The target is an AbrB/MazE/SpoVT family DNA-binding domain-containing protein from Thermoprotei, and the binder is a nanobody of 124 residues. The chemical problem is a mixed surface. Oily side chains and prolines call for shape-filling, water-shy partners, acidic side chains scattered among them call for positive charge, and a strand offers its backbone for hydrogen bonds. A good binder has to answer all three at once.

Target sequence: MEYIVSTRAEVVKLMSRLSNTLKCGERVEVFLTNEELITIVPPEAISKGLSLIDAYESSGGIVVVIENRFSRCSNV

Starting binder sequence: QVQLVESGGGLVQPGGSLRLSCAASGFTSSNVVIAWFRQAPGKEREGVSWLNLNGDTPTYVDSVKDRFTISRHNANNTVYLQMNMLKPEDTAIYYCAAQAIGRLGRRYDIYEYWGQGTQVTVSS

The predicted pose of the binder on its target:
């Protein structure tokens, strides 16, 4: 579990950070402590060139897998 | 079958306006995020604007704020990008993209779709 977020602001900040730090094709797991955050992660990720590629319930929250597919990448 | 089809691109003079359309079909729920991206010659593809899942909260990158407006018309399942005060630096291929999320038991099914792109050229 590489990252933990609990609020909308934390999601926004994390997606911005990942957009600048993940290499093309690199993936990270993010733990959402609050189920409602699942509606916030996709738009924030997409707008930064990141993709939500998996999500599942675990340990009272949601694990999402974020991949950098488009930010600083030379293909579509 | 899910499809995204962009239209509305073209050649326009600086200061002009264009309205892009993204016609979405084949979606079975309102759990769909739609975003606009663009890719200029020799540059990386970048996000431009998106709507939240309810379609009522727009977000814009700083370079297009106050000039571009994203909206959704549920009756025809189309997302629009109104582009005003266009500049040469807005020249790019514009893409719409969608991510749909469905819940299946303890996991979520994630679907990602891209349109073919529509060219916008801003030139004297």
């Amino acid at each position: 579990m590489e990252y933990i977020v609990s609020t909308r602001a934390e999601v926004v900040k994390l997606m911005s950070r990942l957009s600048n730090t993940l290499k093309c094709g690199e993936r990270v797991e993010v733990f959402l402590t609050n189920e409602e955050l699942i509606t916030i992660v996709p738009p924030e990720a997409i707008s930064k060139g990141l993709s939500l590629i998996d999500a599942y319930e675990s340990s009272g929250g949601i694990v999402v897998v974020i991949e950098n597919r488009f930010s600083r990448c030379s293909n579509v | 079958q899910v499809q995204l089809v962009e239209s509305g691109g073209g050649l326009v003079q600086p200061g002009g306006s264009l309205r892009l359309s993204c016609a979405a079909s084949g979606f079975t729920s309102s759990n769909v995020v739609i975003a606009w991206f663009r890719q200029a010659p020799g540059k990386e593809r970048e996000g431009v604007s998106w709507l939240n899942l309810n379609g009522d909260t727009p977000t814009y990158v700083d370079s297009v704020k106050d000039r571009f407006t994203i909206s959704r018309h549920n009756a025809n399942n189309t997302v629009y990008l109104q582009m005003n005060m266009l500049k040469p630096e807005d020249t790019a291929i514009y893409y719409c993209a969608a991510q749909a999320i469905g819940r299946l038991g303890r996991r979520y099914d994630i679907y990602e779709y891209w349109g073919q792109g529509t060219q916008v050229t801003v030139s004297s």

Numbering runs sequentially along each chain shown, not by an antibody scheme. Structures and binding outcomes here all come from computation; nothing has been measured.

In the starting model, most of the work falls to the binder's third loop, CDR3. Its Tyr108 lies against the target's Ile38, Ala55 and Ile62 and pairs backbone to backbone with Ala55. Binder Arg103 forms salt bridges with target Glu35 and Glu57, and binder Ile110 covers target Leu52, Asp54 and Ala55. From CDR1 and CDR2, binder Val33 and Trp50 reach the helical side of the site around target Pro43. Each candidate below is built on the best design so far, the parent.

Note on Gln99Trp, in CDR3: predicted binding goes up, plainly. In the starting design, the Gln99 side chain hydrogen-bonds to the backbone of target Leu52. The new Trp99 gives that up and lies over target Pro42, Pro43 and Ile46 instead. The modelled binder also shifts: Val33 and Ile101 now touch target Thr39, while framework Glu44 loses its contacts with target Arg72. A likely reason for the gain is that a large aromatic ring suits an oily, proline-rich patch better than a polar amide does. This candidate becomes the parent.

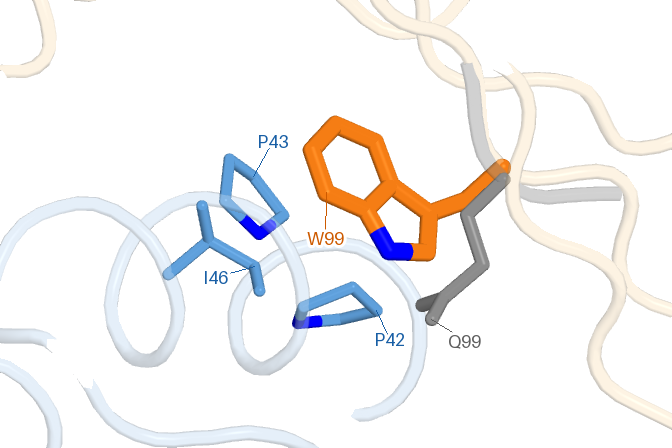
Close-up of Gln99Trp, with the old side chain in gray, the new one in orange and the target's Pro42, Pro43 and Ile46 in blue; the old binder is laid onto the new pose. Dashes in these pictures mark polar contacts in a single prediction; the description keeps to bonds found in a majority of the models.

Swapping in Glu112Ile, near the end of CDR3, is predicted to leave a weaker binder of the target. In the parent, Glu112 only grazes target Ile46, and for the Ile112 version the model settles on no reliable placement. An oily side chain near Ile46 might look like a fair trade, yet the prediction says otherwise, and the contacts do not explain why. The parent stays.

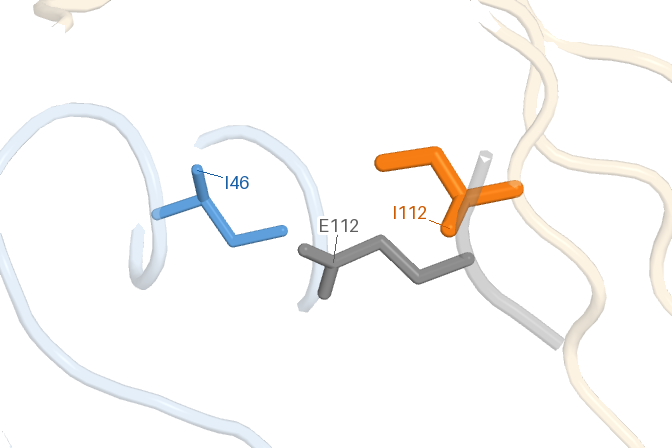
Close-up of Glu112Ile beside the target's Ile46.

With Tyr108Trp, in the middle of CDR3, the association of binder and target seems, in the model, to hold at about the same level. Tyr108 sits against target Ala55, Tyr56 and Ile62 and pairs with the backbone of Ala55. Trp108 keeps all of this and adds contacts with target Glu35 and Ile38, while binder Trp50 regains Ser47. The extra contacts bring no predicted gain; presumably either aromatic ring fills this spot well enough. The parent keeps Tyr108.

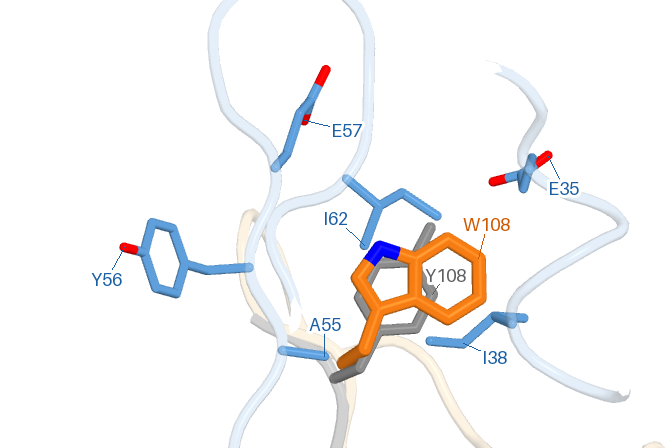
Close-up of Tyr108Trp, with the target's Glu35, Ile38, Ala55, Tyr56, Glu57 and Ile62.

The Arg107Phe + Tyr108Ile + Ile110Gln variant is thought, on the computed ranking, to leave this binder far less able to bind the target. Three neighbors in CDR3 change together. In the parent, Arg107 forms a salt bridge with target Asp54, Tyr108 holds the Ala55 strand, and Ile110 covers target Leu52. None of the replacements gets a dependable placement. The set removes a positive charge, an aromatic ring and an oily side chain at once, which may be the trouble, but the blame cannot be divided. The parent is unchanged.

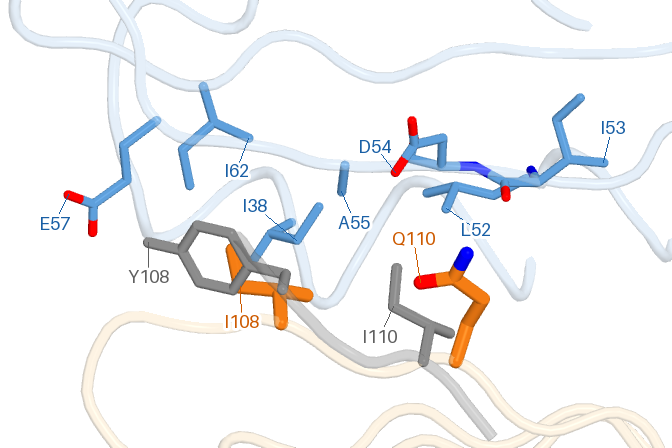
Close-up of Tyr108Ile and Ile110Gln, with the target's Ile38, Leu52, Ile53, Asp54, Ala55, Glu57 and Ile62.

Note on Arg106Tyr, also in CDR3: predicted binding stays about where it was. The parent's Arg106 meets target Glu57 through a backbone-to-backbone hydrogen bond, and Tyr106 makes the same one. Since that contact does not depend on the side chain, it is reasonable that the exchange costs little. The substitution is not carried forward.

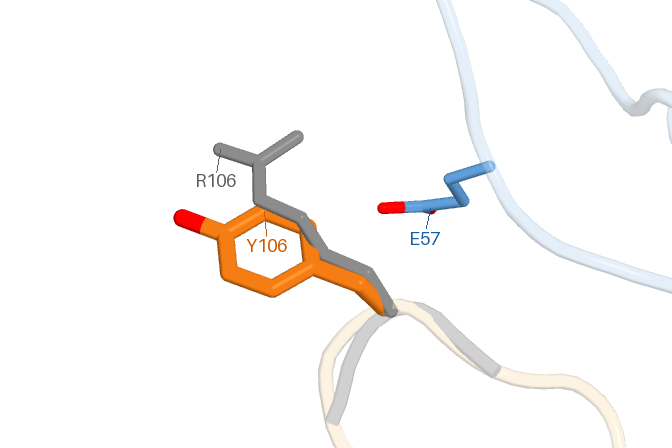
Close-up of Arg106Tyr, with the target's Glu57.

Swapping in Asn52Ser, in CDR2, is expected to leave the binder about equally good at holding the target. Asn52 hydrogen-bonds to target Thr39 and rests against it; the shorter Ser52 scarcely reaches it. The loss of this polar contact hardly registers in the prediction, so it probably contributes little. Asn52 remains in the parent.

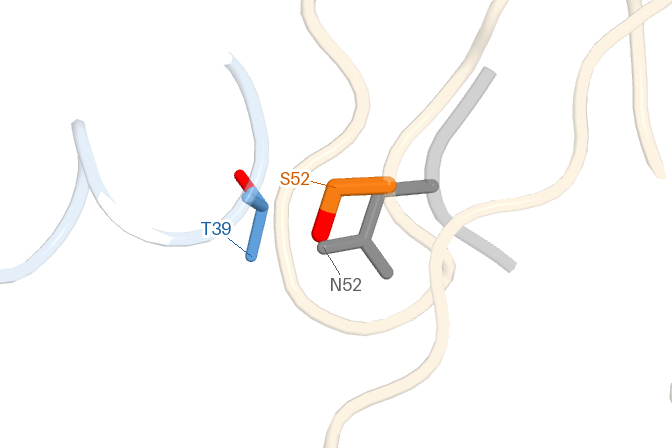
Close-up of Asn52Ser, with the target's Thr39.

With Pro58Arg + Ile101Arg, the modelled association with the target seems to deteriorate badly. Pro58, in CDR2, lies at the margin, just brushing target Arg8. Ile101, in CDR3, sits against target Ile38 and Thr39. Neither new arginine is placed reliably. One plausible problem is charge: position 58 would set a positive side chain near the target's own Arg8, and position 101 would put one where an oily residue had been. The pair was tried only together, so neither is singled out. The parent stands.

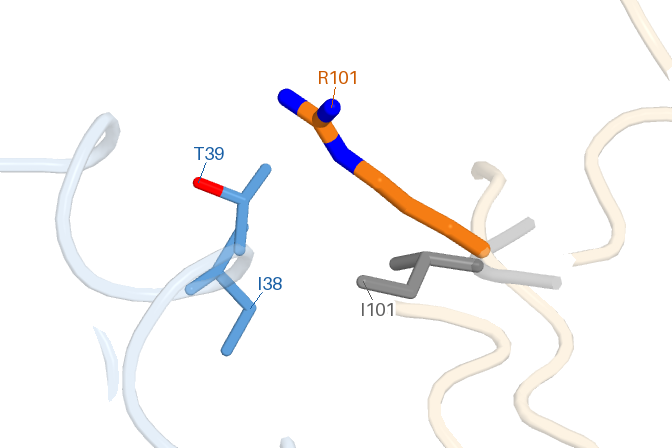
Close-up of Ile101Arg, with the target's Ile38 and Thr39.

The Ile101Asn + Arg103Tyr + Glu112Asp variant is thought, again by computation, to leave this binder much less able to bind the target. All three sit in CDR3. Ile101 covers target Ile38 and Thr39, Arg103 forms a salt bridge with target Glu57, and Glu112 only skims Ile46. No replacement has a trustworthy position. Tyr103 cannot supply the positive charge that faces Glu57, and Asn101 is more polar than the isoleucine it replaces; either could contribute, but the set does not separate them. The parent carries on.

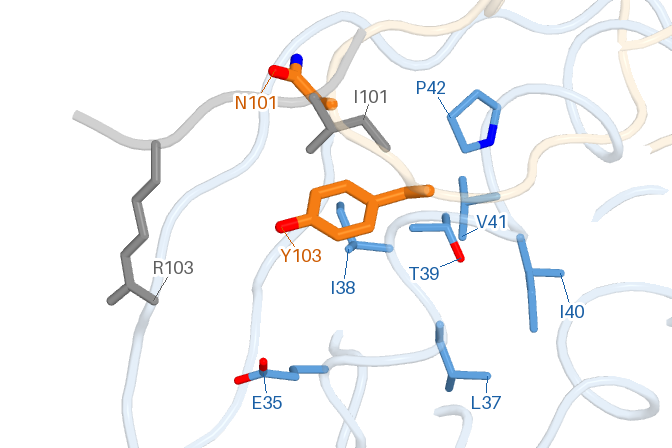
Close-up of Arg103Tyr and Ile101Asn laid onto the earlier design's pose, with the target's Glu35, Leu37, Ile38, Thr39, Ile40, Val41 and Pro42.

Note on Arg107Thr, in CDR3: predicted binding stays roughly put. The parent's Arg107 makes a salt bridge with target Asp54. Thr107 cannot, and merely touches the edge of Ala55 and Tyr56. That the ranking hardly moves suggests this salt bridge adds little, perhaps because such charge pairs are often exposed to water. Arg107 is kept in the parent.

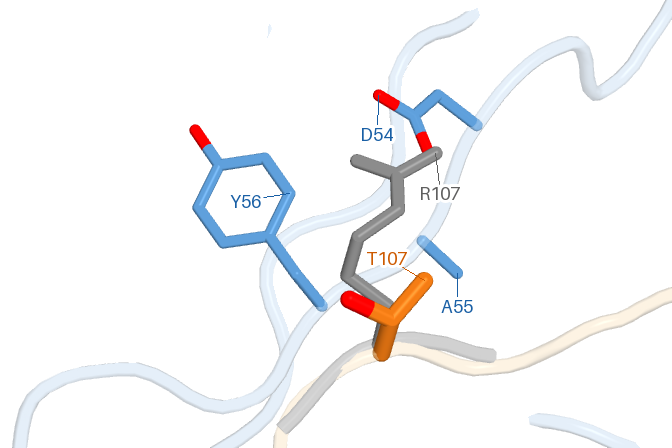
Close-up of Arg107Thr, with the target's Asp54, Ala55 and Tyr56.

Swapping in Tyr108Asp is predicted to leave a far weaker binder of the target. This is a single substitution, so the result belongs to position 108 alone. Tyr108 rests on target Ala55, Tyr56 and Ile62; Asp108 is small and negatively charged, and the model finds no dependable placement for it. The likely reason is that it can neither fill this oily spot nor sit comfortably near the acidic Glu57. Tyr108 stays in the parent.

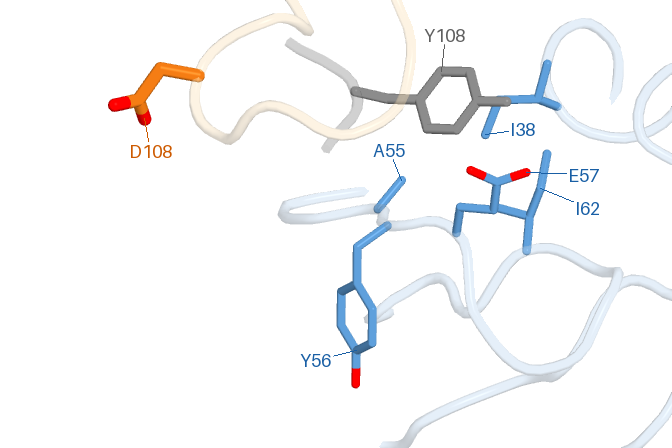
Close-up of Tyr108Asp laid onto the earlier design's pose, with the target's Ile38, Ala55, Tyr56, Glu57 and Ile62.

With Arg106Tyr + Arg107Val + Ile110Asp, the association seems, by prediction, to deteriorate severely. Arg106Tyr alone was roughly neutral, which turns attention to the other two or to the combination. Arg107 pairs with target Asp54, and Ile110 covers Leu52. Asp110 would put a negative charge close to Asp54, a plausible source of repulsion, though no candidate tests it alone. None of the new side chains is placed with any certainty. The parent does not change.

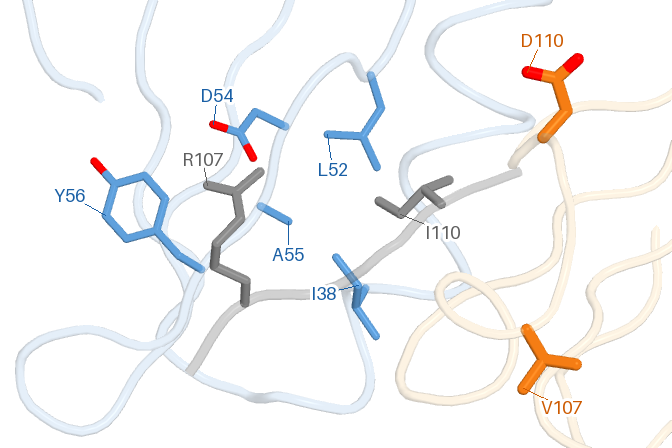
Close-up of Arg107Val and Ile110Asp laid onto the earlier design's pose, with the target's Ile38, Leu52, Asp54, Ala55 and Tyr56.

The Ile101His + Arg103Tyr + Arg107Asn variant is thought, in the model, to leave this binder far less able to bind the target. The parent loses Ile101 from target Ile38 and Thr39, and two arginines from the acidic Glu57 and Asp54. Less oily surface and less positive charge together make a reasonable explanation, but the predicted placement is too uncertain to show which matters most. The parent remains as it was.

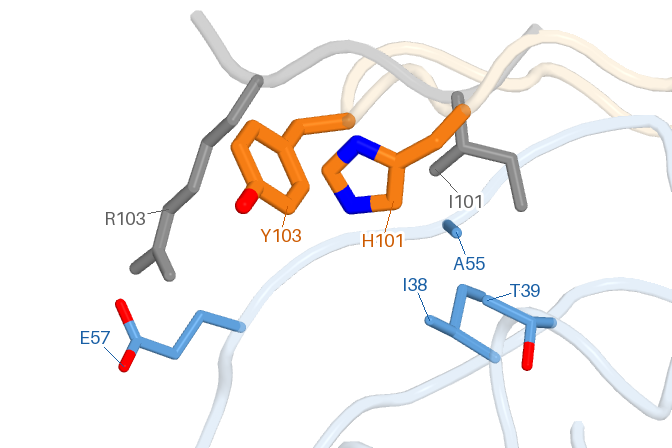
Close-up of Arg103Tyr and Ile101His laid onto the earlier design's pose, with the target's Ile38, Thr39, Ala55 and Glu57.

Note on Tyr108Leu + Ile110Pro + Glu112Trp: predicted binding goes down, plainly. Leu108 is oily but lacks the aromatic ring that lies on target Ala55, Tyr56 and Ile62. Pro110 replaces the isoleucine on Leu52, and Trp112 replaces the glutamate near Ile46. Proline also restricts the backbone, which may disturb the loop. With no reliable placement and three changes at once, the share of each stays open. The parent is retained.

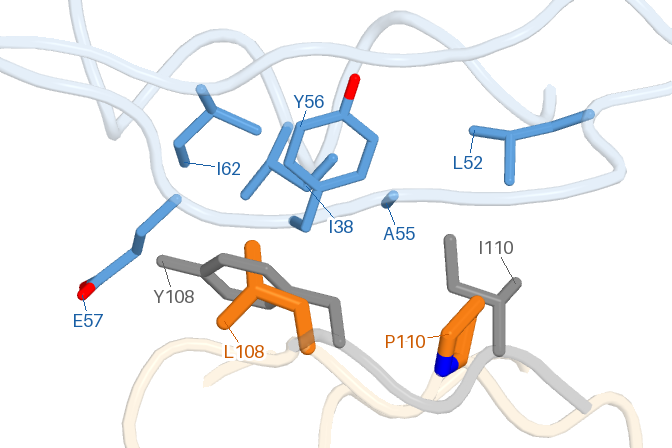
Close-up of Tyr108Leu and Ile110Pro, with the target's Ile38, Leu52, Ala55, Tyr56, Glu57 and Ile62.

Swapping in Val33Phe + Thr59Ile + Tyr108His is expected to leave a far weaker binder of the target. The changes span three loops. Val33, in CDR1, touches target Thr39 and Pro43; Thr59, in CDR2, hydrogen-bonds to target Arg8; Tyr108 holds the Ala55 strand. Ile59 cannot make a side-chain hydrogen bond, and His108 is smaller and more polar than tyrosine. Either may hurt, but the model places none of the three securely. The parent holds its place.

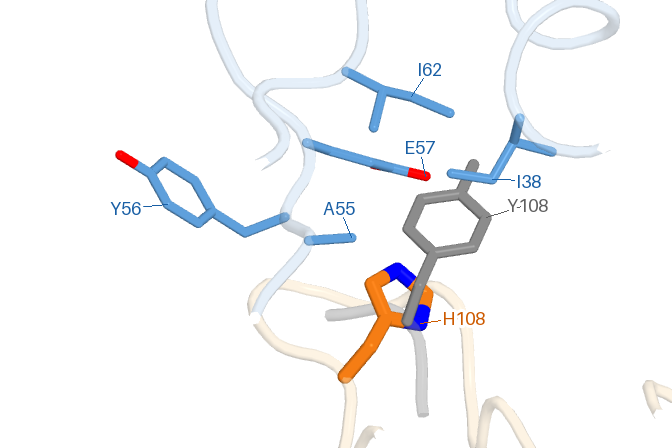
Close-up of Tyr108His, with the target's Ile38, Ala55, Tyr56, Glu57 and Ile62.

With Asn31Arg + Arg103Lys + Ile110Val, the predicted association seems to improve, plainly. In CDR1, Asn31 only skims target Thr39, whereas Arg31 lies against Thr39 and Glu35 and forms a salt bridge with Glu35. In CDR3, Lys103 keeps the salt bridge with target Glu57, and Val110 keeps Leu52 while adding Pro42. Binder Arg106 also gains contact with Glu57. New positive charge opposite Glu35 is the most visible change and a likely contributor, but the three arrive together and share the credit. This candidate becomes the parent.

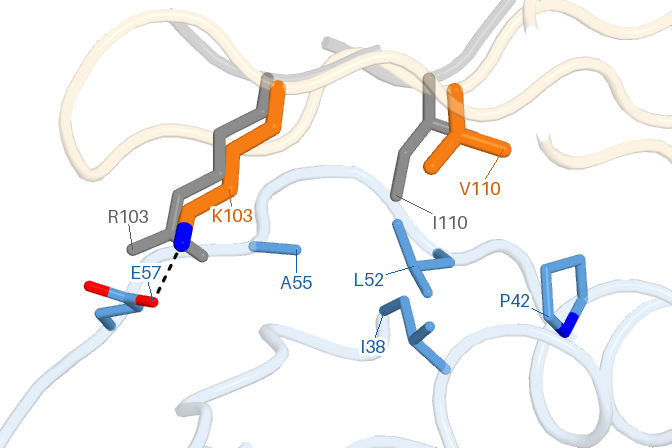
Close-up of Ile110Val and Arg103Lys, with the target's Ile38, Pro42, Leu52, Ala55 and Glu57.

The Gly55Thr + Gly102Asp variant is thought, by the same kind of prediction, to leave this binder better able to bind the target, by a plain margin. Gly55 is in CDR2 and Gly102 in CDR3, and neither position has a steady contact with the target before or after. The one recorded gain is elsewhere: binder Tyr108 now also rests on target Ile38. Less flexible loops are a possibility, since glycine is the most flexible residue, but the contacts do not establish it. This candidate replaces the parent.

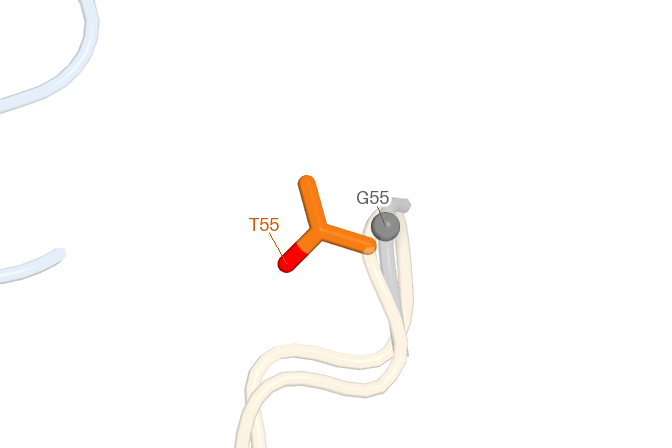
Close-up of Gly55Thr; no target residue lies close enough to be drawn.

This last parent is the best design overall, and it is predicted to bind far better than the starting one. It carries Asn31Arg, Gly55Thr, Gln99Trp, Gly102Asp, Arg103Lys and Ile110Val. Its modelled interface is only moderately certain.

Final binder sequence: QVQLVESGGGLVQPGGSLRLSCAASGFTSSRVVIAWFRQAPGKEREGVSWLNLNTDTPTYVDSVKDRFTISRHNANNTVYLQMNMLKPEDTAIYYCAAWAIDKLGRRYDVYEYWGQGTQVTVSS

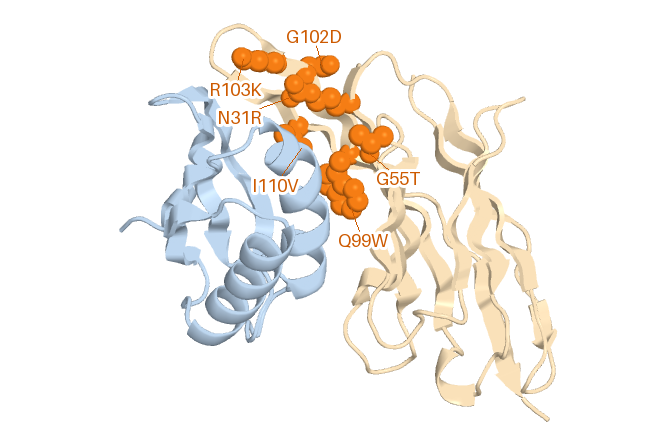
The whole final complex, target in pale blue and binder in pale orange, with the side chains that differ from the start shown as orange spheres.

What this target wants, as far as the predictions favor anything, is an oily and aromatic core flanked by positive charge. Position 99 favors a large aromatic: Trp99 against target Pro42, Pro43 and Ile46 is the clearest single gain. Position 108 favors a tyrosine or tryptophan over target Ala55, Tyr56 and Ile62. Aspartate there is strongly disfavored on its own, while isoleucine, leucine and histidine appear only in losing combinations.

Position 110 seems to want a modest oily side chain on target Leu52; valine sits in an improved set, whereas glutamine, aspartate and proline sit in poor ones. Ile101, over target Ile38 and Thr39, is probably best left oily, though its arginine, asparagine and histidine versions were never tested alone.

For charge, the predictions favor a lysine or arginine at 103 facing target Glu57, and an arginine at 31 facing Glu35, with the caution that neither effect is isolated. Not every polar contact earns its keep: Arg107Thr, Asn52Ser and Arg106Tyr each change little alone, so 107, 52 and 106 look like tolerant positions. Glu112 is better kept than exchanged for isoleucine, for reasons the contacts do not show. The main things to avoid are negative charge at 108 and, more tentatively, at 110, and several simultaneous changes to the CDR3 residues that hold the strand.